User: The target is Imm1, the immunity protein of a predicted polymorphic toxin system from Actinokineospora.

Target sequence: MIDSILRGAFLHVDDLPHGVDLVSELRALNDPATPCLWVLSARSHDPHSPDRVRLKIGTHGDTGALMWIGNNQRLVPATGTNPDWATYYLAGMHDTHLPPHAEVPIETAYQALAEYLVTRERPTTIRWQPAQEE

Starting nanobody, numbered sequentially: EVQLVESGGGLVQPGGSLRLSCAASGFTEEILVMGWFRQAPGQEREFVALIAVVNGITDYEDSAKGRFTISRDNAKNTVYLQMNSLKPEDTGVYFCAAMAYDRTTRKGKVYWGQGTQVTVSS

Predicted complex (target, then binder):
């Protein structure tokens, strides 16, 4: 069950099986050879709207990635480090290009995720800025 | 045998609408994600829309947002792409894709349909 959910890459965090520690699960899936991406949403937002609020979290060894999307905003960490677009893989089907400044140290990404899992709101463990336009 | 069969393509004028369908059959694995990709002549295949089967969450490429809607009929194992406000740049072959997960091997595999042509021109 959890393997199928995690492989789907789109996670509704209020529907995770009881007792799942998503931070620990993503830490276990972190493969330094493969940049992976998950798209998270919560029941407090309309999960089926094309404009739904989402947290994107990526893992790539010692590097993580964060992006906040919704309400006509695309936000990345103010202190994010990648100077150019970075490729992460969603569900094994789709290479997704994250804008500059999406990448942070991996533990920063896990801390932001941990906060989101409690609050269902945009993490405050980092400051945010508008993402570069495509 | 495993099959993804697309239908619903055609020729439409700019501003028109089409509804694409993709029927999945023959899968013994669990389908976890279904989606639509498109390819214009001389271009790489590009992402259009995805839907996660377990929870119904969707994602779209930027130019499709607000114009296209992906949906799924769980009972029929069929995914749809409603395309409104079509533009000439939407022209291309639209491919259905499914990511199927084998619990025994713990591996996912992506299957592709043969494609359906969408042409938007005046």
């Amino acid at each position: 069950m959890i393997d199928s959910i995690l492989r789907g890459a789109f996670l509704h965090v209020d529907d995770l099986p009881h007792g799942v520690d998503l931070v620990s699960e993503l830490r276990a899936l972190n493969d330094p050879a493969t940049p992976c991406l998950w798209v998270l949403s919560a029941r407090s937002h309309d999960p089926h709207s094309p404009d739904r609020v989402r947290l994107k979290i990526g893992t790539h060894g010692d590097t993580g990635a964060l992006m906040w999307i919704g309400n006509n905003q695309r936000l990345v960490p103010a202190t994010g480090t990648n100077p150019d677009w970075a490729t992460y893989y969603l569900a094994g089907m789709h290479d997704t290009h994250l804008p500059p400044h999406a990448e942070v140290p991996i533990e920063t990404a896990y801390q932001a995720l941990a906060e989101y899992l409690v609050t269902r709101e945009r993490p405050t463990t980092i400051r945010w800025q508008p993402a570069q336009e495509e | 045998e495993v099959q993804l069969v697309e239908s619903g393509g055609g020729l439409v004028q700019p501003g028109g609408s089409l509804r694409l369908s993709c029927a999945a059959s023959g899968f013994t694995e669990e389908i976890l994600v279904m989606g639509w990709f498109r390819q214009a002549p001389g271009q790489e295949r590009e992402f259009v829309a995805l839907i996660a089967v377990v929870n119904g969450i969707t994602d779209y490429e930027d130019s499709a947002k607000g114009r296209f809607t992906i949906s799924r009929d769980n009972a029929k194992n069929t995914v749809y792409l409603q395309m409104n406000s079509l533009k000439p740049e939407d022209t291309g072959v639209y491919f259905c894709a499914a990511m199927a997960y084998d619990r025994t091997t713990r591996k996912g595999k992506v299957y592709w349909g043969q494609g359906t042509q969408v042409t938007v021109s005046s």

Where is the site?

Model: It spans a target helix carrying D3, S4, R7 and G8, strand residues F10 and H12, and the stretch from L90 to D95. All structures and changes in binding here come from computation, not measurement. The starting nanobody, our first baseline, has no reliable placement on the target.

User: What do the binder edits M99D and R103S do in CDR3?

Model: Neither original residue has assignable contacts. The mutant scores below the baseline. It also lacks a reliable placement, so contacts cannot explain the drop.

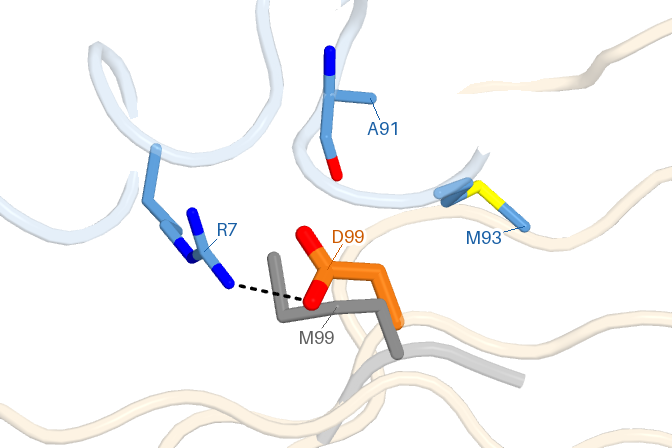
M99D near target R7, A91 and M93, with the old side chain gray, the new one orange and target residues blue. The close-ups each come from a single predicted structure, whose polar contacts are dashed; the discussion ignores those that don't recur across predictions.

User: And N55D in CDR2, with R103E?

Model: Again there are no starting contacts to compare. Predicted affinity falls, and the binder's position stays uncertain, leaving the cause open.

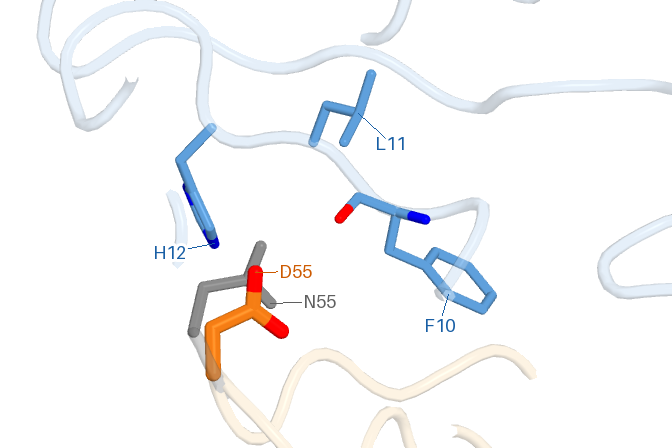
N55D beside target F10, L11 and H12.

User: What about I57D and T58S in CDR2?

Model: Neither I57 nor T58 has a defined partner. Predicted binding is greatly improved, and this becomes the baseline. D57 lies against target F10 and H12, hydrogen-bonds to H12 and forms a salt bridge with R52, while binder S58 only grazes F10. A carboxylate plausibly suits those polar neighbours better than isoleucine, though the two edits share the credit.

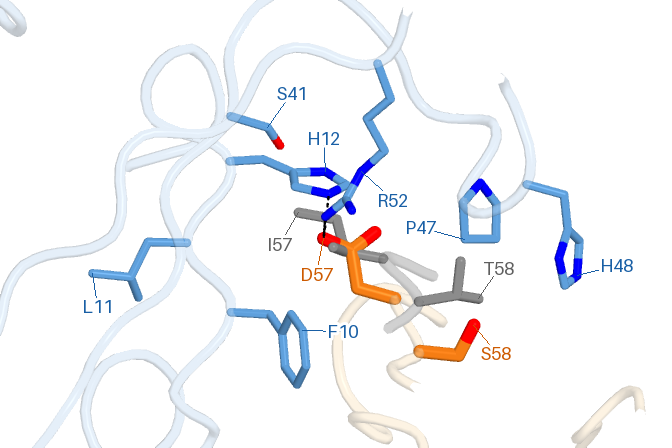
I57D and T58S with target F10, H12 and R52.

User: How does D57E with M99G fare?

Model: D57 has the contacts just described, and M99 rests against target R7 and M93. This mutant scores below the baseline. E57 keeps the salt bridge but loses the H12 hydrogen bond and approaches the target's negative D15. G99 hardly reaches M93. Elsewhere, binder Y101 loses target D3, Y60 meets target P47, and R106 nears target R7. Charge repulsion and lost packing may both contribute.

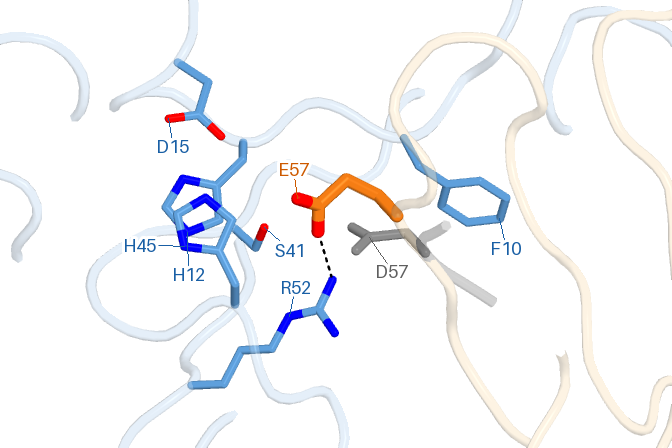
D57E among target F10, H12, D15 and R52.

User: Suppose S58A is paired with Y101M in CDR3?

Model: S58 brushes target F10, while Y101 contacts D3 and R7 and hydrogen-bonds to D3. Predicted binding is reduced. A58 still brushes F10, but M101 retains only R7. Losing the tyrosine's hold on D3 is a likely, though not isolated, cause.

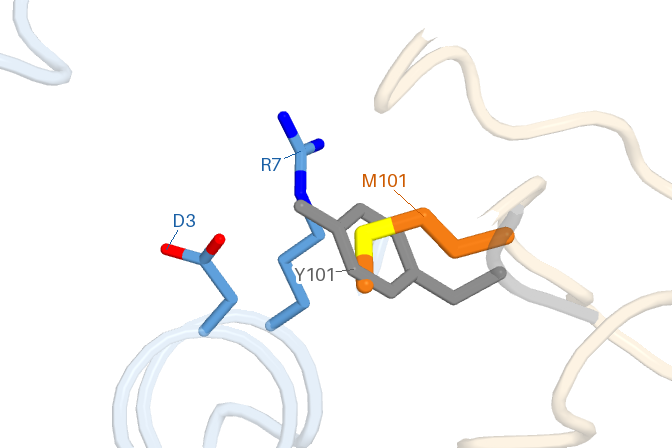
Y101M beside target D3 and R7.

User: What happens with A52S in CDR2 and V110I in CDR3?

Model: A52 touches target F10, and V110 touches target M93. Predicted affinity rises, so both edits join the baseline. Each new residue keeps the same partner, so the contacts offer no clear explanation. Isoleucine's extra carbon may fit more snugly against methionine, but the serine could matter too.

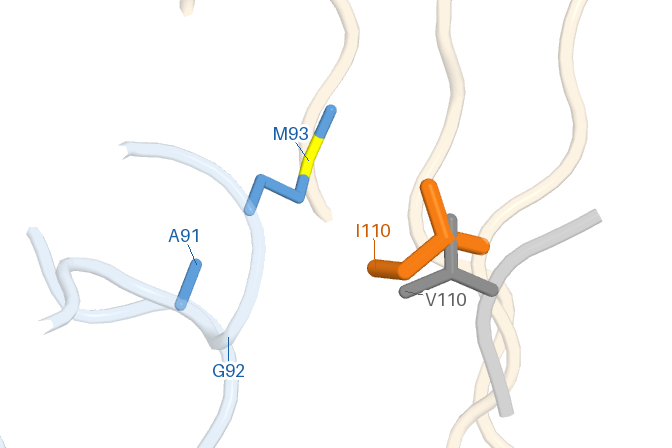
V110I with target A91, G92 and M93.

User: And V33A in CDR1, with Y101R?

Model: V33 nestles against target G8, A91 and M93, and Y101 holds D3 and R7. The mutant scores far below the baseline and cannot be placed reliably. Alanine may leave a hydrophobic gap, and arginine may be repelled by R7.

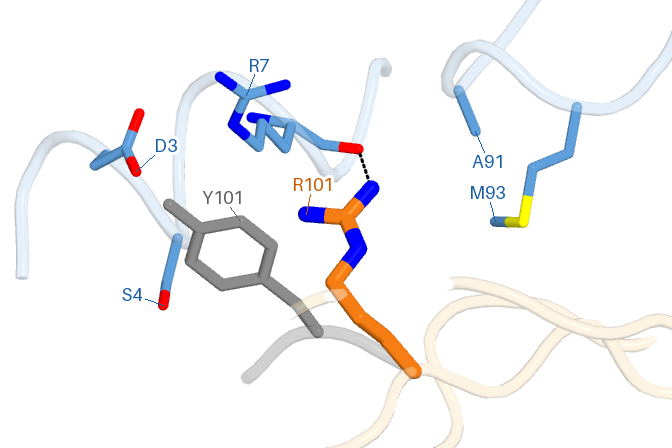
Y101R near target D3, S4 and R7.

User: What does restoring threonine through S58T do alongside M99G?

Model: The backbone of S58 now hydrogen-bonds to target R52, and M99 contacts R7 and M93. Predicted affinity falls sharply, with no dependable pose. Both mutants containing M99G lose ground, perhaps because glycine removes packing and loosens CDR3, but neither tests it alone.

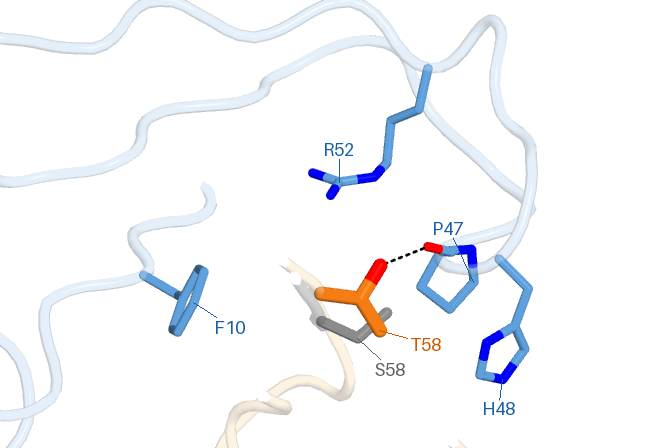
S58T near target F10, P47 and R52.

User: How about S52E by itself?

Model: S52 sits against target F10. Predicted binding is greatly reduced, and the binder has no settled position. Since alanine and serine both fit here, glutamate is probably too long or too charged beside that aromatic ring.

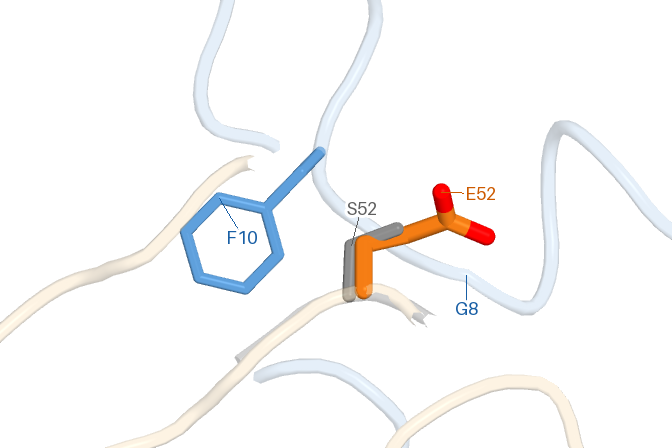
S52E beside target G8 and F10.

User: What of E30R in CDR1, with D57F?

Model: E30 hydrogen-bonds to target S4. In this baseline, D57 contacts target F10 and H12 and hydrogen-bonds to H12 and S41. The mutant scores far below it, without a trustworthy pose. Phenylalanine's ring cannot replace those hydrogen bonds, and the charge reversal at position 30 may also hurt.

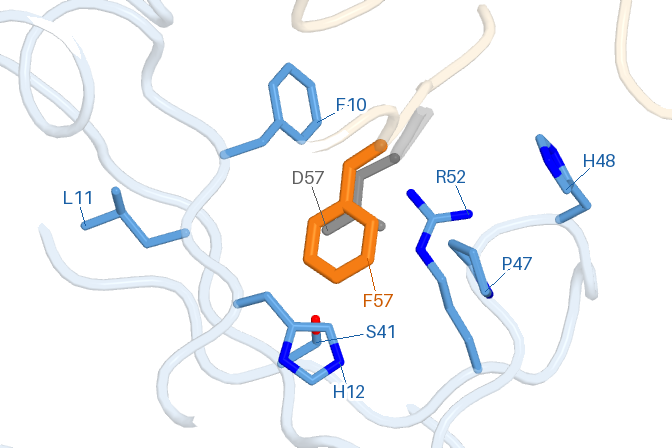
D57F among target F10, H12, S41 and R52.

User: What comes of V33Y with Y101W?

Model: V33 meets target G8, A91 and M93, while Y101 engages D3 and R7. Predicted affinity falls steeply, and no clear pose remains. Either larger side chain could crowd the target helix, and tryptophan also lacks tyrosine's hydroxyl.

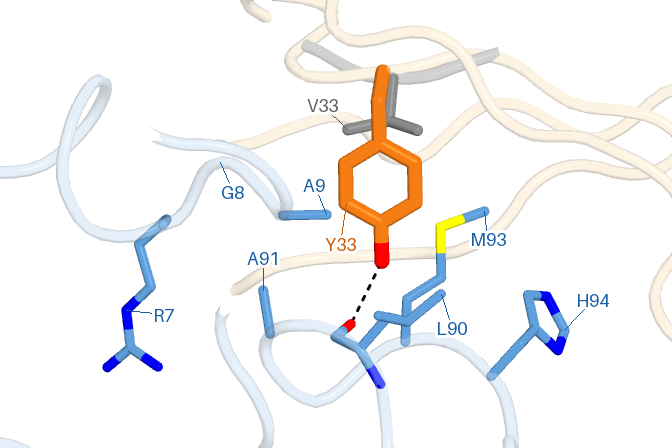
V33Y near target G8, A91 and M93.

User: And N55H alone?

Model: N55 hydrogen-bonds to the backbone of target F10 and leans on H12. Predicted binding is much reduced. H55 still touches H12, but the backbone bond is gone. Asparagine's compact amide probably meets the strand in a geometry the ring cannot match.

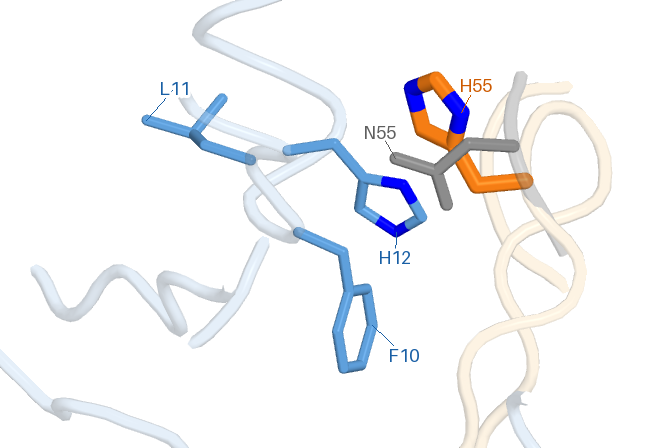
N55H alongside target F10, L11 and H12.

User: What if N55T accompanies L32Q in CDR1?

Model: N55 holds target F10 and H12, and L32 covers S4, R7 and G8. This scores far below the baseline. Q32 keeps only S4, and T55 merely skims F10, L11 and H12. Binder D57 trades H12 for a salt bridge with target R52, and Y101 loses its hydrogen bond to D3. A polar replacement for leucine and a shorter one for asparagine seem to loosen the hold on both helix and strand.

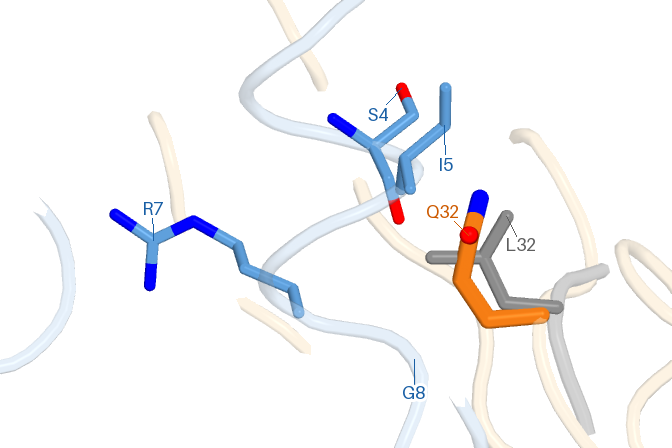
L32Q with target S4, R7 and G8.

User: How do N55L and I110Y fare together?

Model: N55 bonds to the target's F10 backbone, and I110 touches M93. Predicted affinity falls a long way, leaving the placement uncertain. Leucine resembles asparagine in size, but its side chain cannot hydrogen-bond, and tyrosine may be too bulky beside M93.

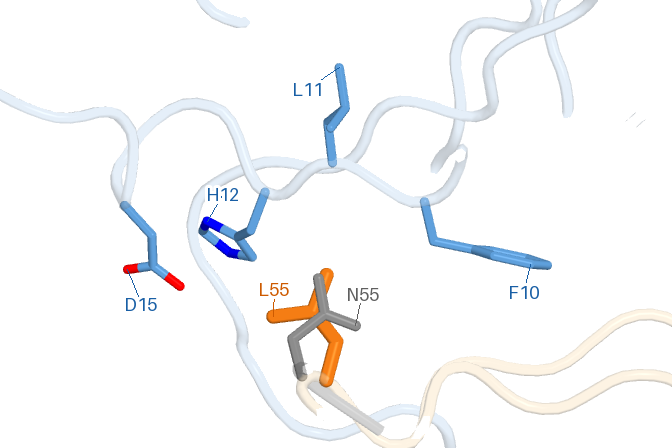
N55L near target F10, H12 and D15.

User: What about combining N55H and D57E?

Model: Both original residues engage target F10 and H12. Binding is predicted to be greatly reduced, and no pose is dependable. Each replacement lacks a hydrogen bond in an earlier mutant, so both bonds may be missing here.

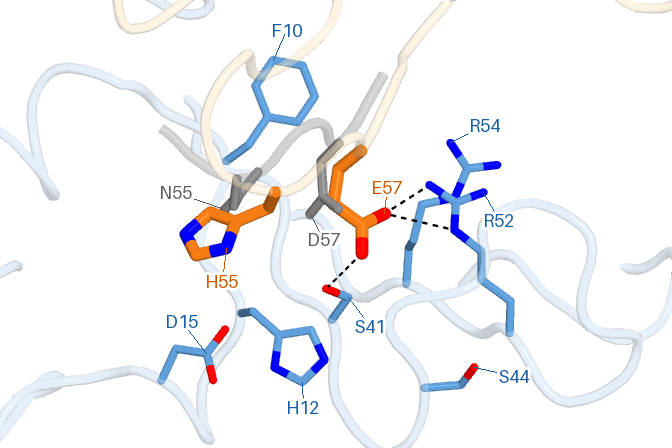
D57E and N55H with target F10, H12, D15 and R52.

User: And G108T in CDR3?

Model: G108 makes no consistent target contact. The mutant scores above the baseline and replaces it. T108 rests against target R7. Binder D59 gains contact with target L90 and a hydrogen bond to H94, while binder L50 loses M93 and H94. Threonine probably adds packing surface and may stiffen the loop.

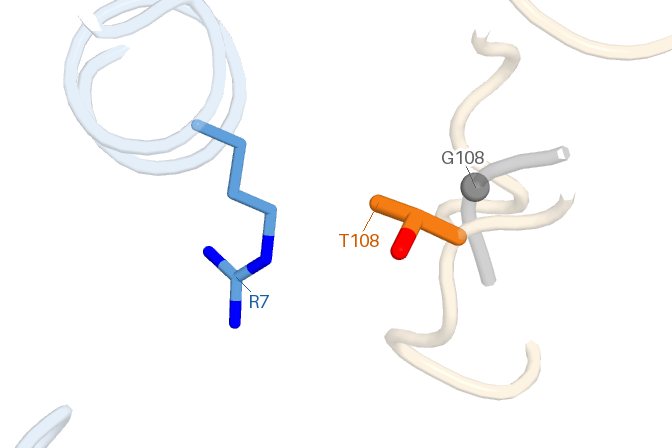
G108T beside target R7.

User: Which design comes out best overall?

Model: The one carrying A52S, I57D, T58S, G108T and V110I. It scores far above the start and has a confidently predicted interface.

Its sequence: EVQLVESGGGLVQPGGSLRLSCAASGFTEEILVMGWFRQAPGQEREFVALISVVNGDSDYEDSAKGRFTISRDNAKNTVYLQMNSLKPEDTGVYFCAAMAYDRTTRKTKIYWGQGTQVTVSS

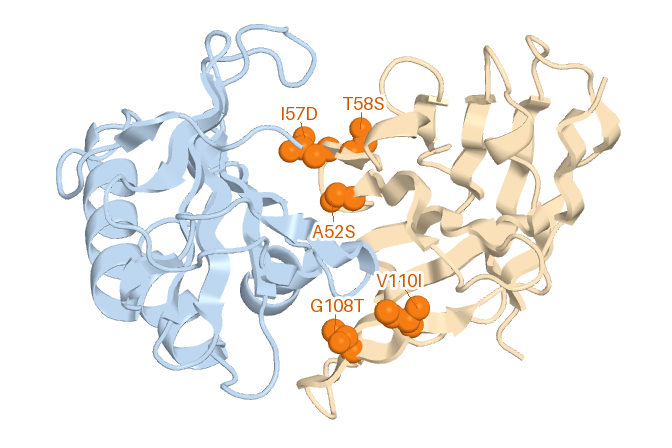
The final complex, with the target pale blue, the binder pale orange and side chains that differ from the start as orange spheres.

User: What does this target want from a binder?

Model: At target F10 and H12, the predictions favor compact hydrogen-bonding side chains in CDR2, namely N55 and D57, with a small residue at 52 and serine at 58. Binder D59 extends this patch to target H94. Along the target helix, they favor hydrophobic L32, Y101 bonding to D3, and T108 against R7. Around target A91 and M93, they favor medium-sized hydrophobic residues: binder V33, M99 and I110.

The clearest things to avoid are glutamate at binder position 52 and histidine at 55, each tested alone. Paired edits also argue, less directly, against other replacements for N55, lengthening D57 or making it aromatic, resizing V33, stripping M99 to glycine, and replacing Y101.